# Fitting a helical minibinder to a carboxymuconolactone decarboxylase-like protein

Let's begin with a phenylalanine. It sits near the end of a target helix, where side chains from two binder helices gather around its ring. Our target is a carboxymuconolactone decarboxylase-like domain-containing protein from Actinomycetes, and our binder has 74 residues. However believable they look, all structures and outcomes here are computed, not measured.

Here is the target: MSRLTTPASEDITAEAESALGTVGRQFGFVPNMFAMLASNPAVLDVVMSLQGSLGRVLDAKTRHTIALAVSEANGCDYCLAVHSYVSAELGGMSSDDIDLARSGSSIDPKRAAVARFAQRVVETRGKVGDSDLAAVRGAGYADSQILAIVTVAVQTLLTNYINNVNQTVIDIPAAGTAA

And here is the starting binder: GDDDFSPDFYRRIRRYAFLFFFFFYGDGDDDDEFEEQLQNFINFAKKRLTDDEFDEFMRLLNEFLADYYAALAQ

The binder's aromatic-rich helix 1 supplies most of the interface, flanked by helices 2 and 3. We compare each variant with the baseline, the best design so far.

## Variant 1: Arg48Glu

The predicted verdict on Arg48Glu: binding worsens. In helix 2, the arginine forms a salt bridge with target Glu89 and touches Ala179. With glutamate, the binder cannot be placed reliably, probably because attraction becomes repulsion between two acids. We keep arginine.

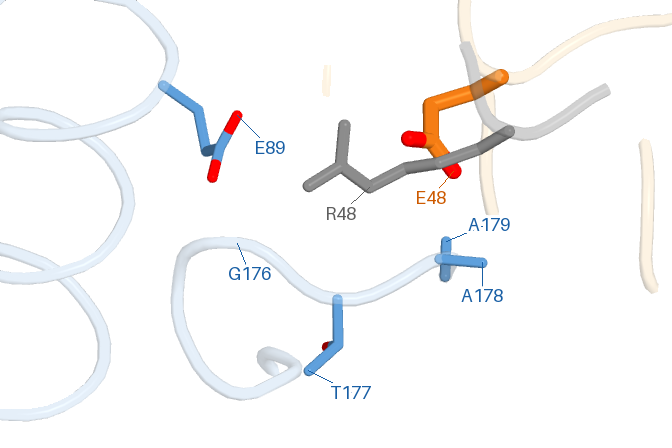
Arg48Glu beside target Glu89 and Ala179, with the old side chain gray, the new one orange and target residues blue. Dashes in these pictures mark polar contacts in a single prediction; the text counts only contacts that most of the models share.

## Variant 2: Pro7Arg, Phe24Tyr

As for Pro7Arg with Phe24Tyr, this binder is predicted to hold more tightly, and becomes our baseline. Both sit in helix 1, where position 7 makes no lasting contact either way. Tyr24 preserves the ring's contacts with target His64, Val86 and Leu90 and adds a hydrogen bond to that histidine. The hydroxyl plausibly helps, though we cannot separate the two mutations.

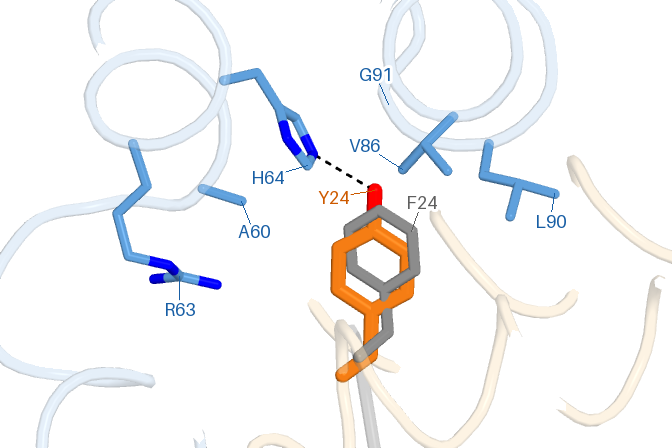
Phe24Tyr among target His64, Val86 and Leu90.

## Variant 3: Arg15Ile, Lys47Arg, Phe64Leu

If we apply Arg15Ile, Lys47Arg and Phe64Leu, predicted binding goes up. In helix 1, Ile15 still meets target Val30 and Pro31, suitably nonpolar partners, but gives up Asp171 and Ile172. In helix 2, Arg47 gains a salt bridge to target Glu89. In helix 3, Leu64 retains target Phe27 and adds Gln26. Any of these could contribute, and all carry forward.

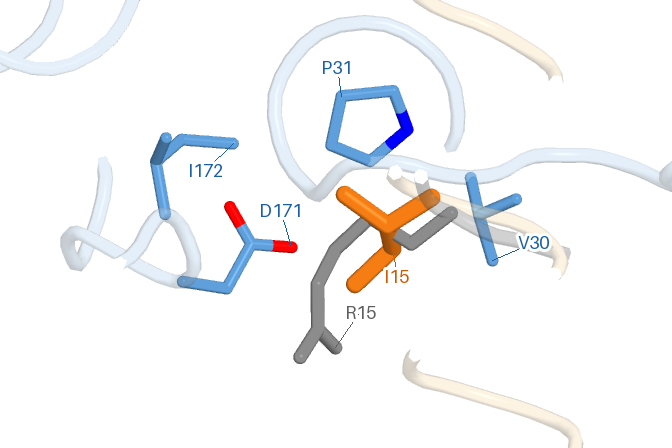
Arg15Ile near target Val30, Pro31, Asp171 and Ile172.

## Variant 4: Arg11His, Asp27Ile, Gln37Tyr

The computed verdict on Arg11His, Asp27Ile and Gln37Tyr: binding is far worse, so the baseline stands. No dependable complex emerges. Beforehand, Arg11 has no stable partner, the loop's Asp27 pairs with target Arg63, and Gln37 grazes target Ala60 and Leu90. Losing a charge pair or crowding helix 2 could explain the drop.

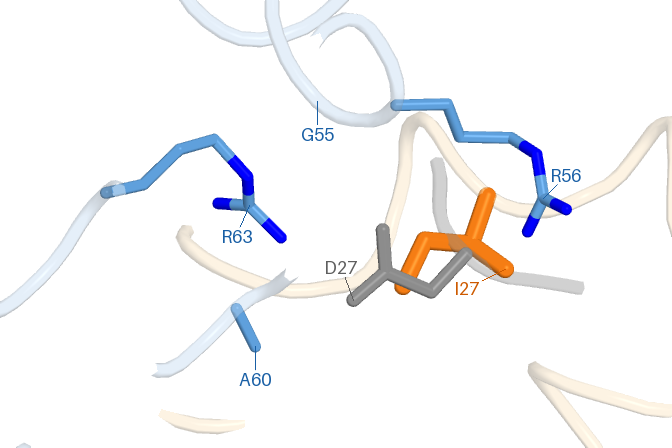
Asp27Ile near target Arg56, Ala60 and Arg63.

## Variant 5: Arg14Glu, Phe22Leu, Leu64Ser

Turning to Arg14Glu, Phe22Leu and Leu64Ser, we get far looser predicted binding, and discard them. In the baseline, Arg14 and Leu64 both touch target Phe27, while Phe22 in helix 1 nestles against target Phe34, Met48 and Gln51. The variant's placement is uncertain, but its smaller or more polar side chains may cover these surfaces poorly.

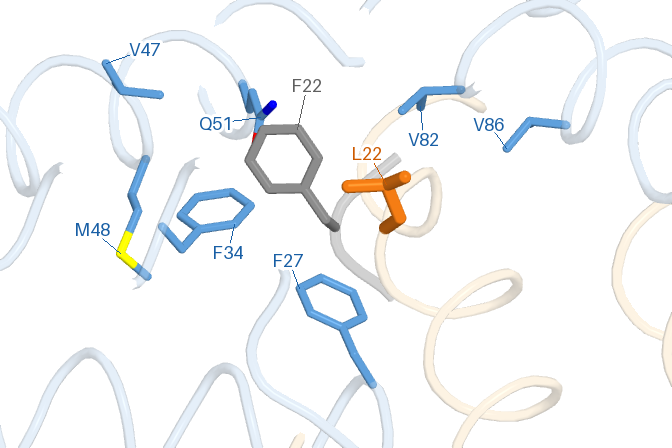
Phe22Leu among target Phe34, Met48 and Gln51.

## Variant 6: Asp2Ser, Phe22Tyr, Gln37Ala

Apply Asp2Ser, Phe22Tyr and Gln37Ala, and modelled binding rises, giving a new baseline. Tyr22 keeps the same target partners, Phe34, Met48 and Gln51. Position 2 remains unengaged, and Ala37 only brushes target Leu90. Elsewhere, Tyr24 reaches target Ala60 and Glu33 pairs with target Arg63, while Phe23 loses a backbone hydrogen bond to target Gln51. The benefit may therefore be indirect.

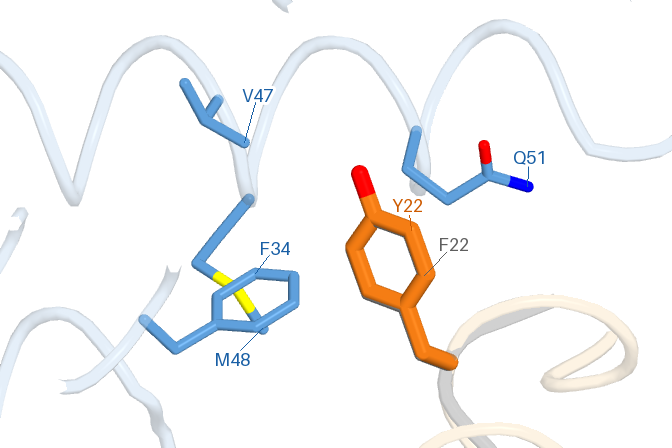
Phe22Tyr among target Phe34, Val47, Met48 and Gln51.

## Variant 7: Leu19Ala, Phe41Arg, Leu64Ile

For Leu19Ala, Phe41Arg and Leu64Ile, the predicted verdict is much weaker binding, and we keep none. In the baseline, Leu19 in helix 1 meets target Pro31 and Tyr85, Phe41 in helix 2 meets target Leu90, and Leu64 meets target Phe27. The variant finds no convincing arrangement. Alanine may leave a cavity, and arginine may bring charge against a nonpolar surface.

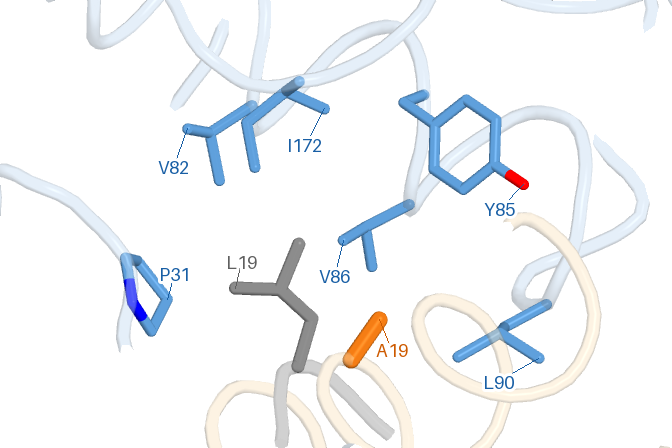
Leu19Ala near target Pro31, Tyr85 and Ile172.

## Variant 8: Phe21Tyr, Phe34Ile, Asp67His

With Phe21Tyr, Phe34Ile and Asp67His, the binder is expected to hold far more loosely, so the baseline stays. There, Phe21 rests on target Val23, the binder's Phe34 skims target Arg56, and Asp67 in helix 3 hydrogen-bonds to target Gln26. Without a trustworthy new complex, the contacts cannot tell us which change matters.

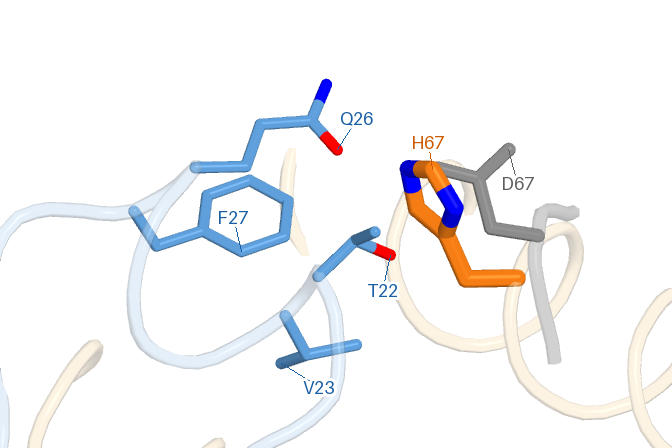
Asp67His near target Thr22, Val23 and Gln26.

## Variant 9: Arg14Ser

If we make Arg14Ser alone, predicted binding goes up, and we carry it forward. This helix 1 arginine only grazes target Gln26 and Phe27. Serine settles against target Phe27 and Phe29 and hydrogen-bonds to the latter's backbone. The binder's Arg7 also reaches that Phe29, although contacts with target Asn32 and Gly176 disappear. Here one mutation earns the credit, perhaps because a small polar residue lets the helix approach the target's loop.

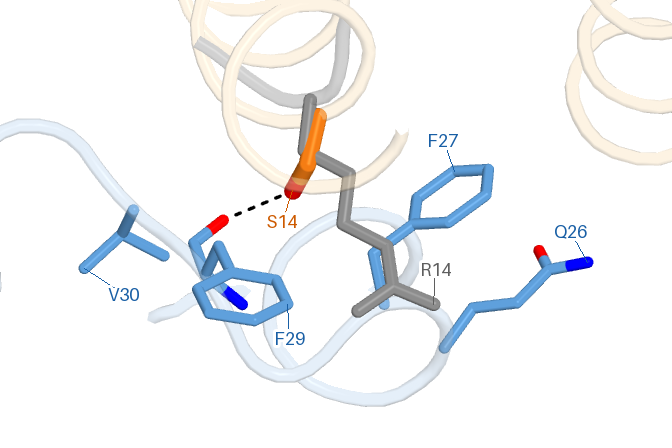
Arg14Ser beside target Gln26, Phe27 and Phe29.

## Variant 10: Tyr22Lys, Phe23Tyr, Phe34Trp

The modelled verdict on Tyr22Lys, Phe23Tyr and Phe34Trp: binding worsens sharply, and we drop them. The complex is uncertain, so we reason from the baseline. Lysine would put charge beside target Phe34 and Met48. Tyr23 would add a hydroxyl where phenylalanine fits against target Val82, His83 and Val86, and Trp34 would add bulk near target Arg56. Each could be costly.

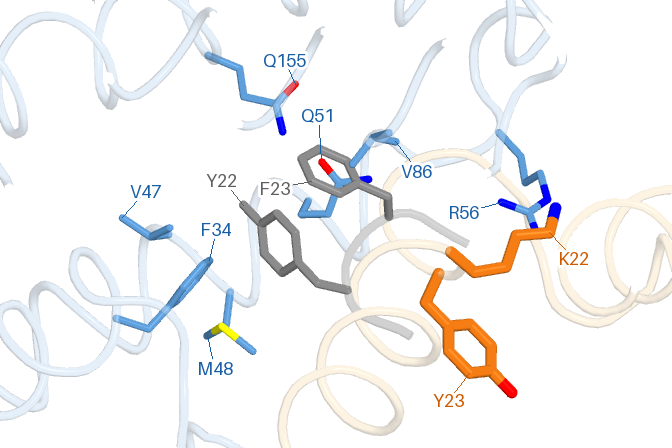
Phe23Tyr and Tyr22Lys, laid onto the earlier design's pose, near target Phe34, Met48 and Val86.

## Variant 11: Ile15Leu, Tyr16Ile, Phe44Leu

As for Ile15Leu, Tyr16Ile and Phe44Leu, predicted binding is far looser, and the baseline holds. Leu15 keeps target Pro31 and adds Val30. Ile16 loses target Pro173, and Leu44 in helix 2 loses target Tyr85, though both reach Ala179. The binder's Leu19 also leaves that tyrosine. Removing two rings plausibly undoes the packing around it.

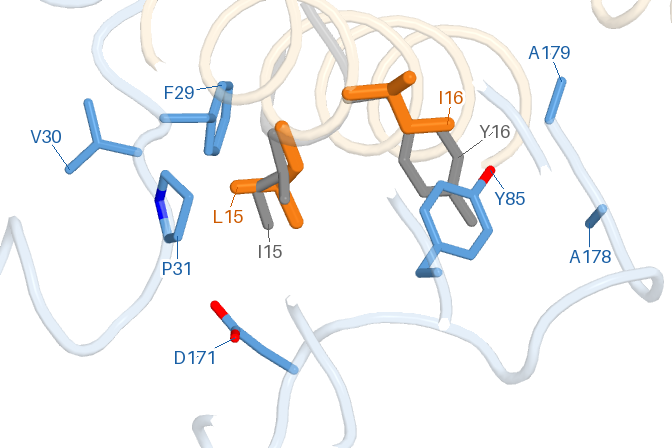
Ile15Leu and Tyr16Ile near target Val30, Pro31, Tyr85 and Ala179.

## Variant 12: Glu33Tyr

Introduce Glu33Tyr, and computed binding goes down. From helix 2, glutamate forms salt bridges with target Arg56 and Arg63 and a hydrogen bond to the backbone of Ala60. Tyrosine still touches target Asp59 and Ala60 but makes none of those bonds, and Tyr24 loses its backbone hydrogen bond to target Arg56. This patch appears to need negative charge, so glutamate stays.

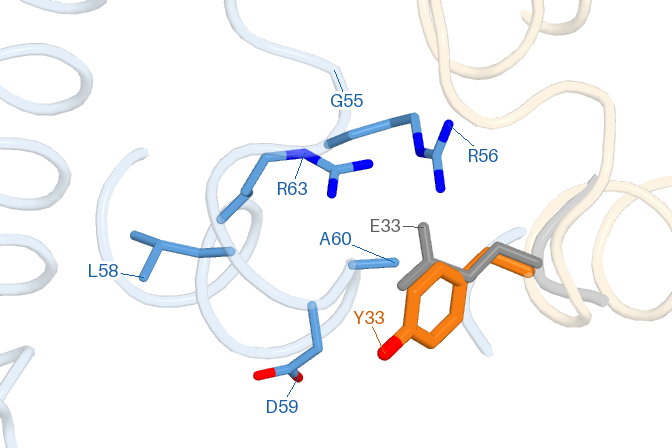
Glu33Tyr among target Arg56, Asp59, Ala60 and Arg63.

## Variant 13: Ser14Trp, Leu19Trp, Phe41Ser

The predicted verdict on Ser14Trp, Leu19Trp and Phe41Ser: binding is far worse, and none is kept. Trp14 adds target Val23 but forfeits the backbone bond to Phe29. Trp19 trades target Tyr85 for Phe34 and Val82, while Ser41 scarcely reaches target Leu90. The binder's Tyr24 also stops packing against target His64, suggesting that the wider fit is disturbed.

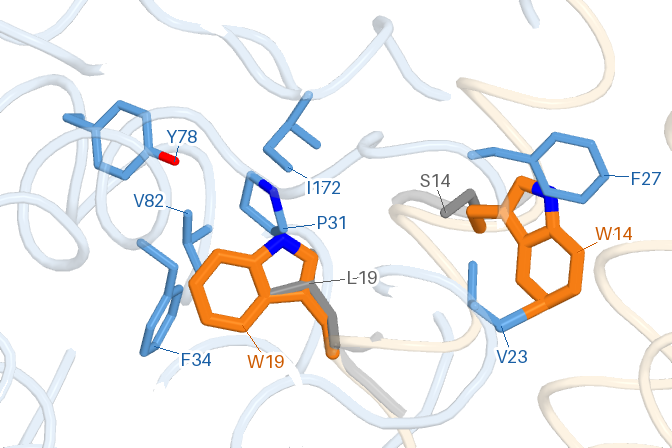
Leu19Trp and Ser14Trp near target Phe27, Pro31, Phe34 and Val82.

## Variant 14: Ser14Asn, Phe41Asn, Leu64Phe

With Ser14Asn, Phe41Asn and Leu64Phe, the binder is predicted to hold much more loosely, so we retain the baseline. No reliable complex shows what becomes of the old contacts: Ser14 with target Phe27 and Phe29, Phe41 with target Leu90, and Leu64 with target Val23 and Phe27. Again a polar replacement for Phe41 accompanies a large loss, which is suggestive but never tested alone.

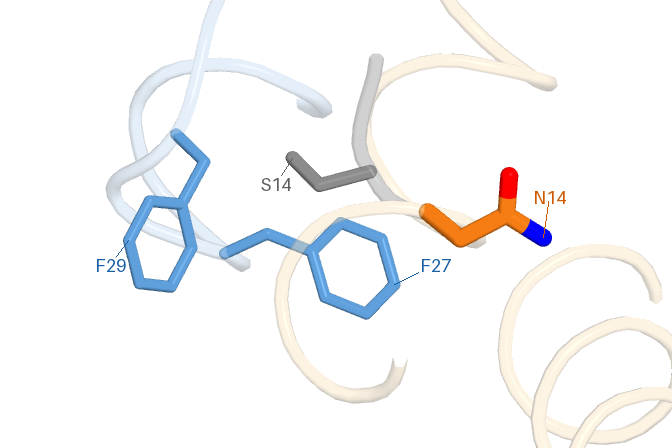
Ser14Asn, laid onto the earlier design's pose, beside target Phe27 and Phe29.

## Variant 15: Ile15Met, Tyr24Thr, Asp31Glu

If we apply Ile15Met, Tyr24Thr and Asp31Glu, predicted binding falls, and we set them aside. Met15 extends beyond target Pro31 to Val30 and Asp171. But Thr24 loses target Arg56, Ala60 and His64 and only brushes Leu90, while the loop's Glu31 loses aspartate's salt bridge to target Arg56. Threonine seems too short, and preserving a charge need not preserve its bond.

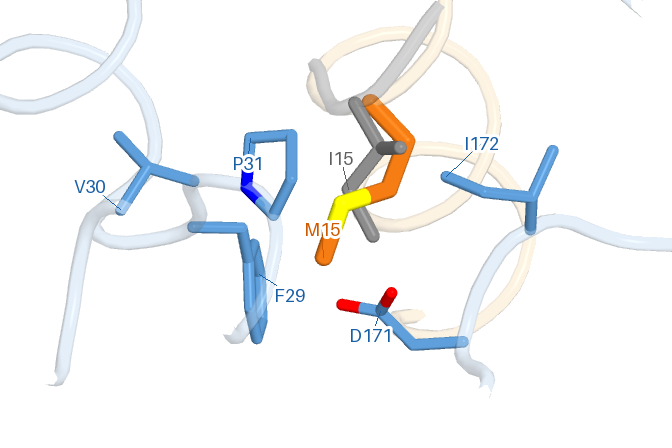
Ile15Met near target Val30, Pro31 and Asp171.

## Variant 16: Tyr10Arg, Ile15Leu, Leu60Val

The computed verdict on Tyr10Arg, Ile15Leu and Leu60Val: binding is about steady, leaving the baseline in place. Position 10 skims target Phe29 either way. Leu15 spreads from target Pro31 onto Phe29, Val30, Asp171 and Ile172, while Val60 in helix 3 lets go of target Phe27. These changes may cancel, or each may matter little.

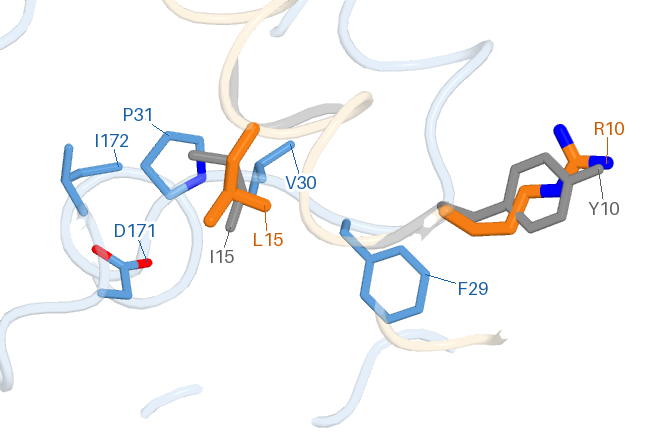
Ile15Leu and Tyr10Arg near target Phe29, Pro31 and Ile172.

## Variant 17: Tyr16Glu, Phe18Ile, Arg48Trp

Regarding Tyr16Glu, Phe18Ile and Arg48Trp, modelled binding is far looser, and we keep none. Glu16 hydrogen-bonds to target Tyr85 but loses Pro173. In helix 1, Ile18 no longer reaches target Leu20 or Met48, and in helix 2, Trp48 cannot form the salt bridge to target Glu89. One likely reading is that the new bonds cannot repay the lost packing and charge pairing.

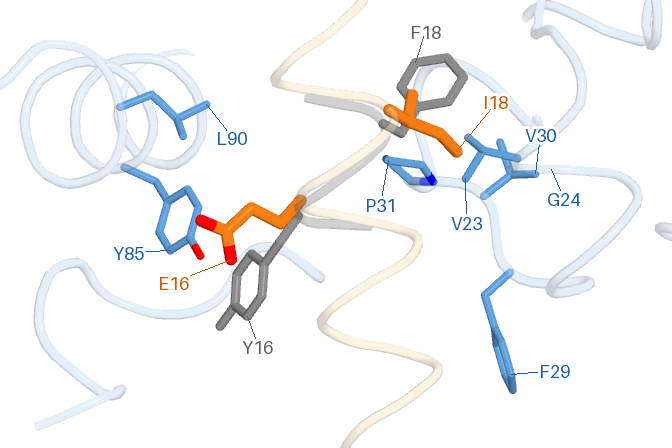
Phe18Ile and Tyr16Glu near target Val23, Pro31 and Tyr85.

## What this target wants

Our best design is variant 9, predicted to bind far better than the start. It carries Asp2Ser, Pro7Arg, Arg14Ser, Arg15Ile, Phe22Tyr, Phe24Tyr, Gln37Ala, Lys47Arg and Phe64Leu.

Here is its sequence: GSDDFSRDFYRRISIYAFLFFYFYYGDGDDDDEFEEALQNFINFAKRRLTDDEFDEFMRLLNELLADYYAALAQ

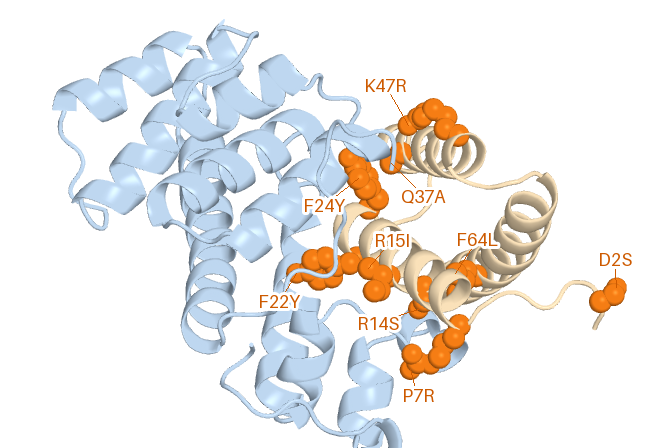
The final complex, with the target pale blue, the binder pale orange and side chains that differ from the start as orange spheres.

The predictions favor a largely aromatic helix 1. Binder Phe18 and Tyr22 cover target Phe34 and Met48, Phe23 meets target Val82 and Val86, and Tyr24 offers a hydrogen bond to target His64. Binder Tyr16 and Leu19 join Phe44 around target Tyr85, while Phe41 covers target Leu90. Position 15 appears to suit a medium nonpolar side chain. These preferences are inferred from contacts and combined mutations.

Single mutations give us firmer lessons: the predictions favor serine at 14 beside target Phe29, glutamate at 33 facing target Arg56 and Arg63, and arginine at 48 facing target Glu89. They discourage breaking those charge pairs and, more tentatively, shrinking the central rings, crowding helix 1 with tryptophan, or placing charges against the nonpolar surface.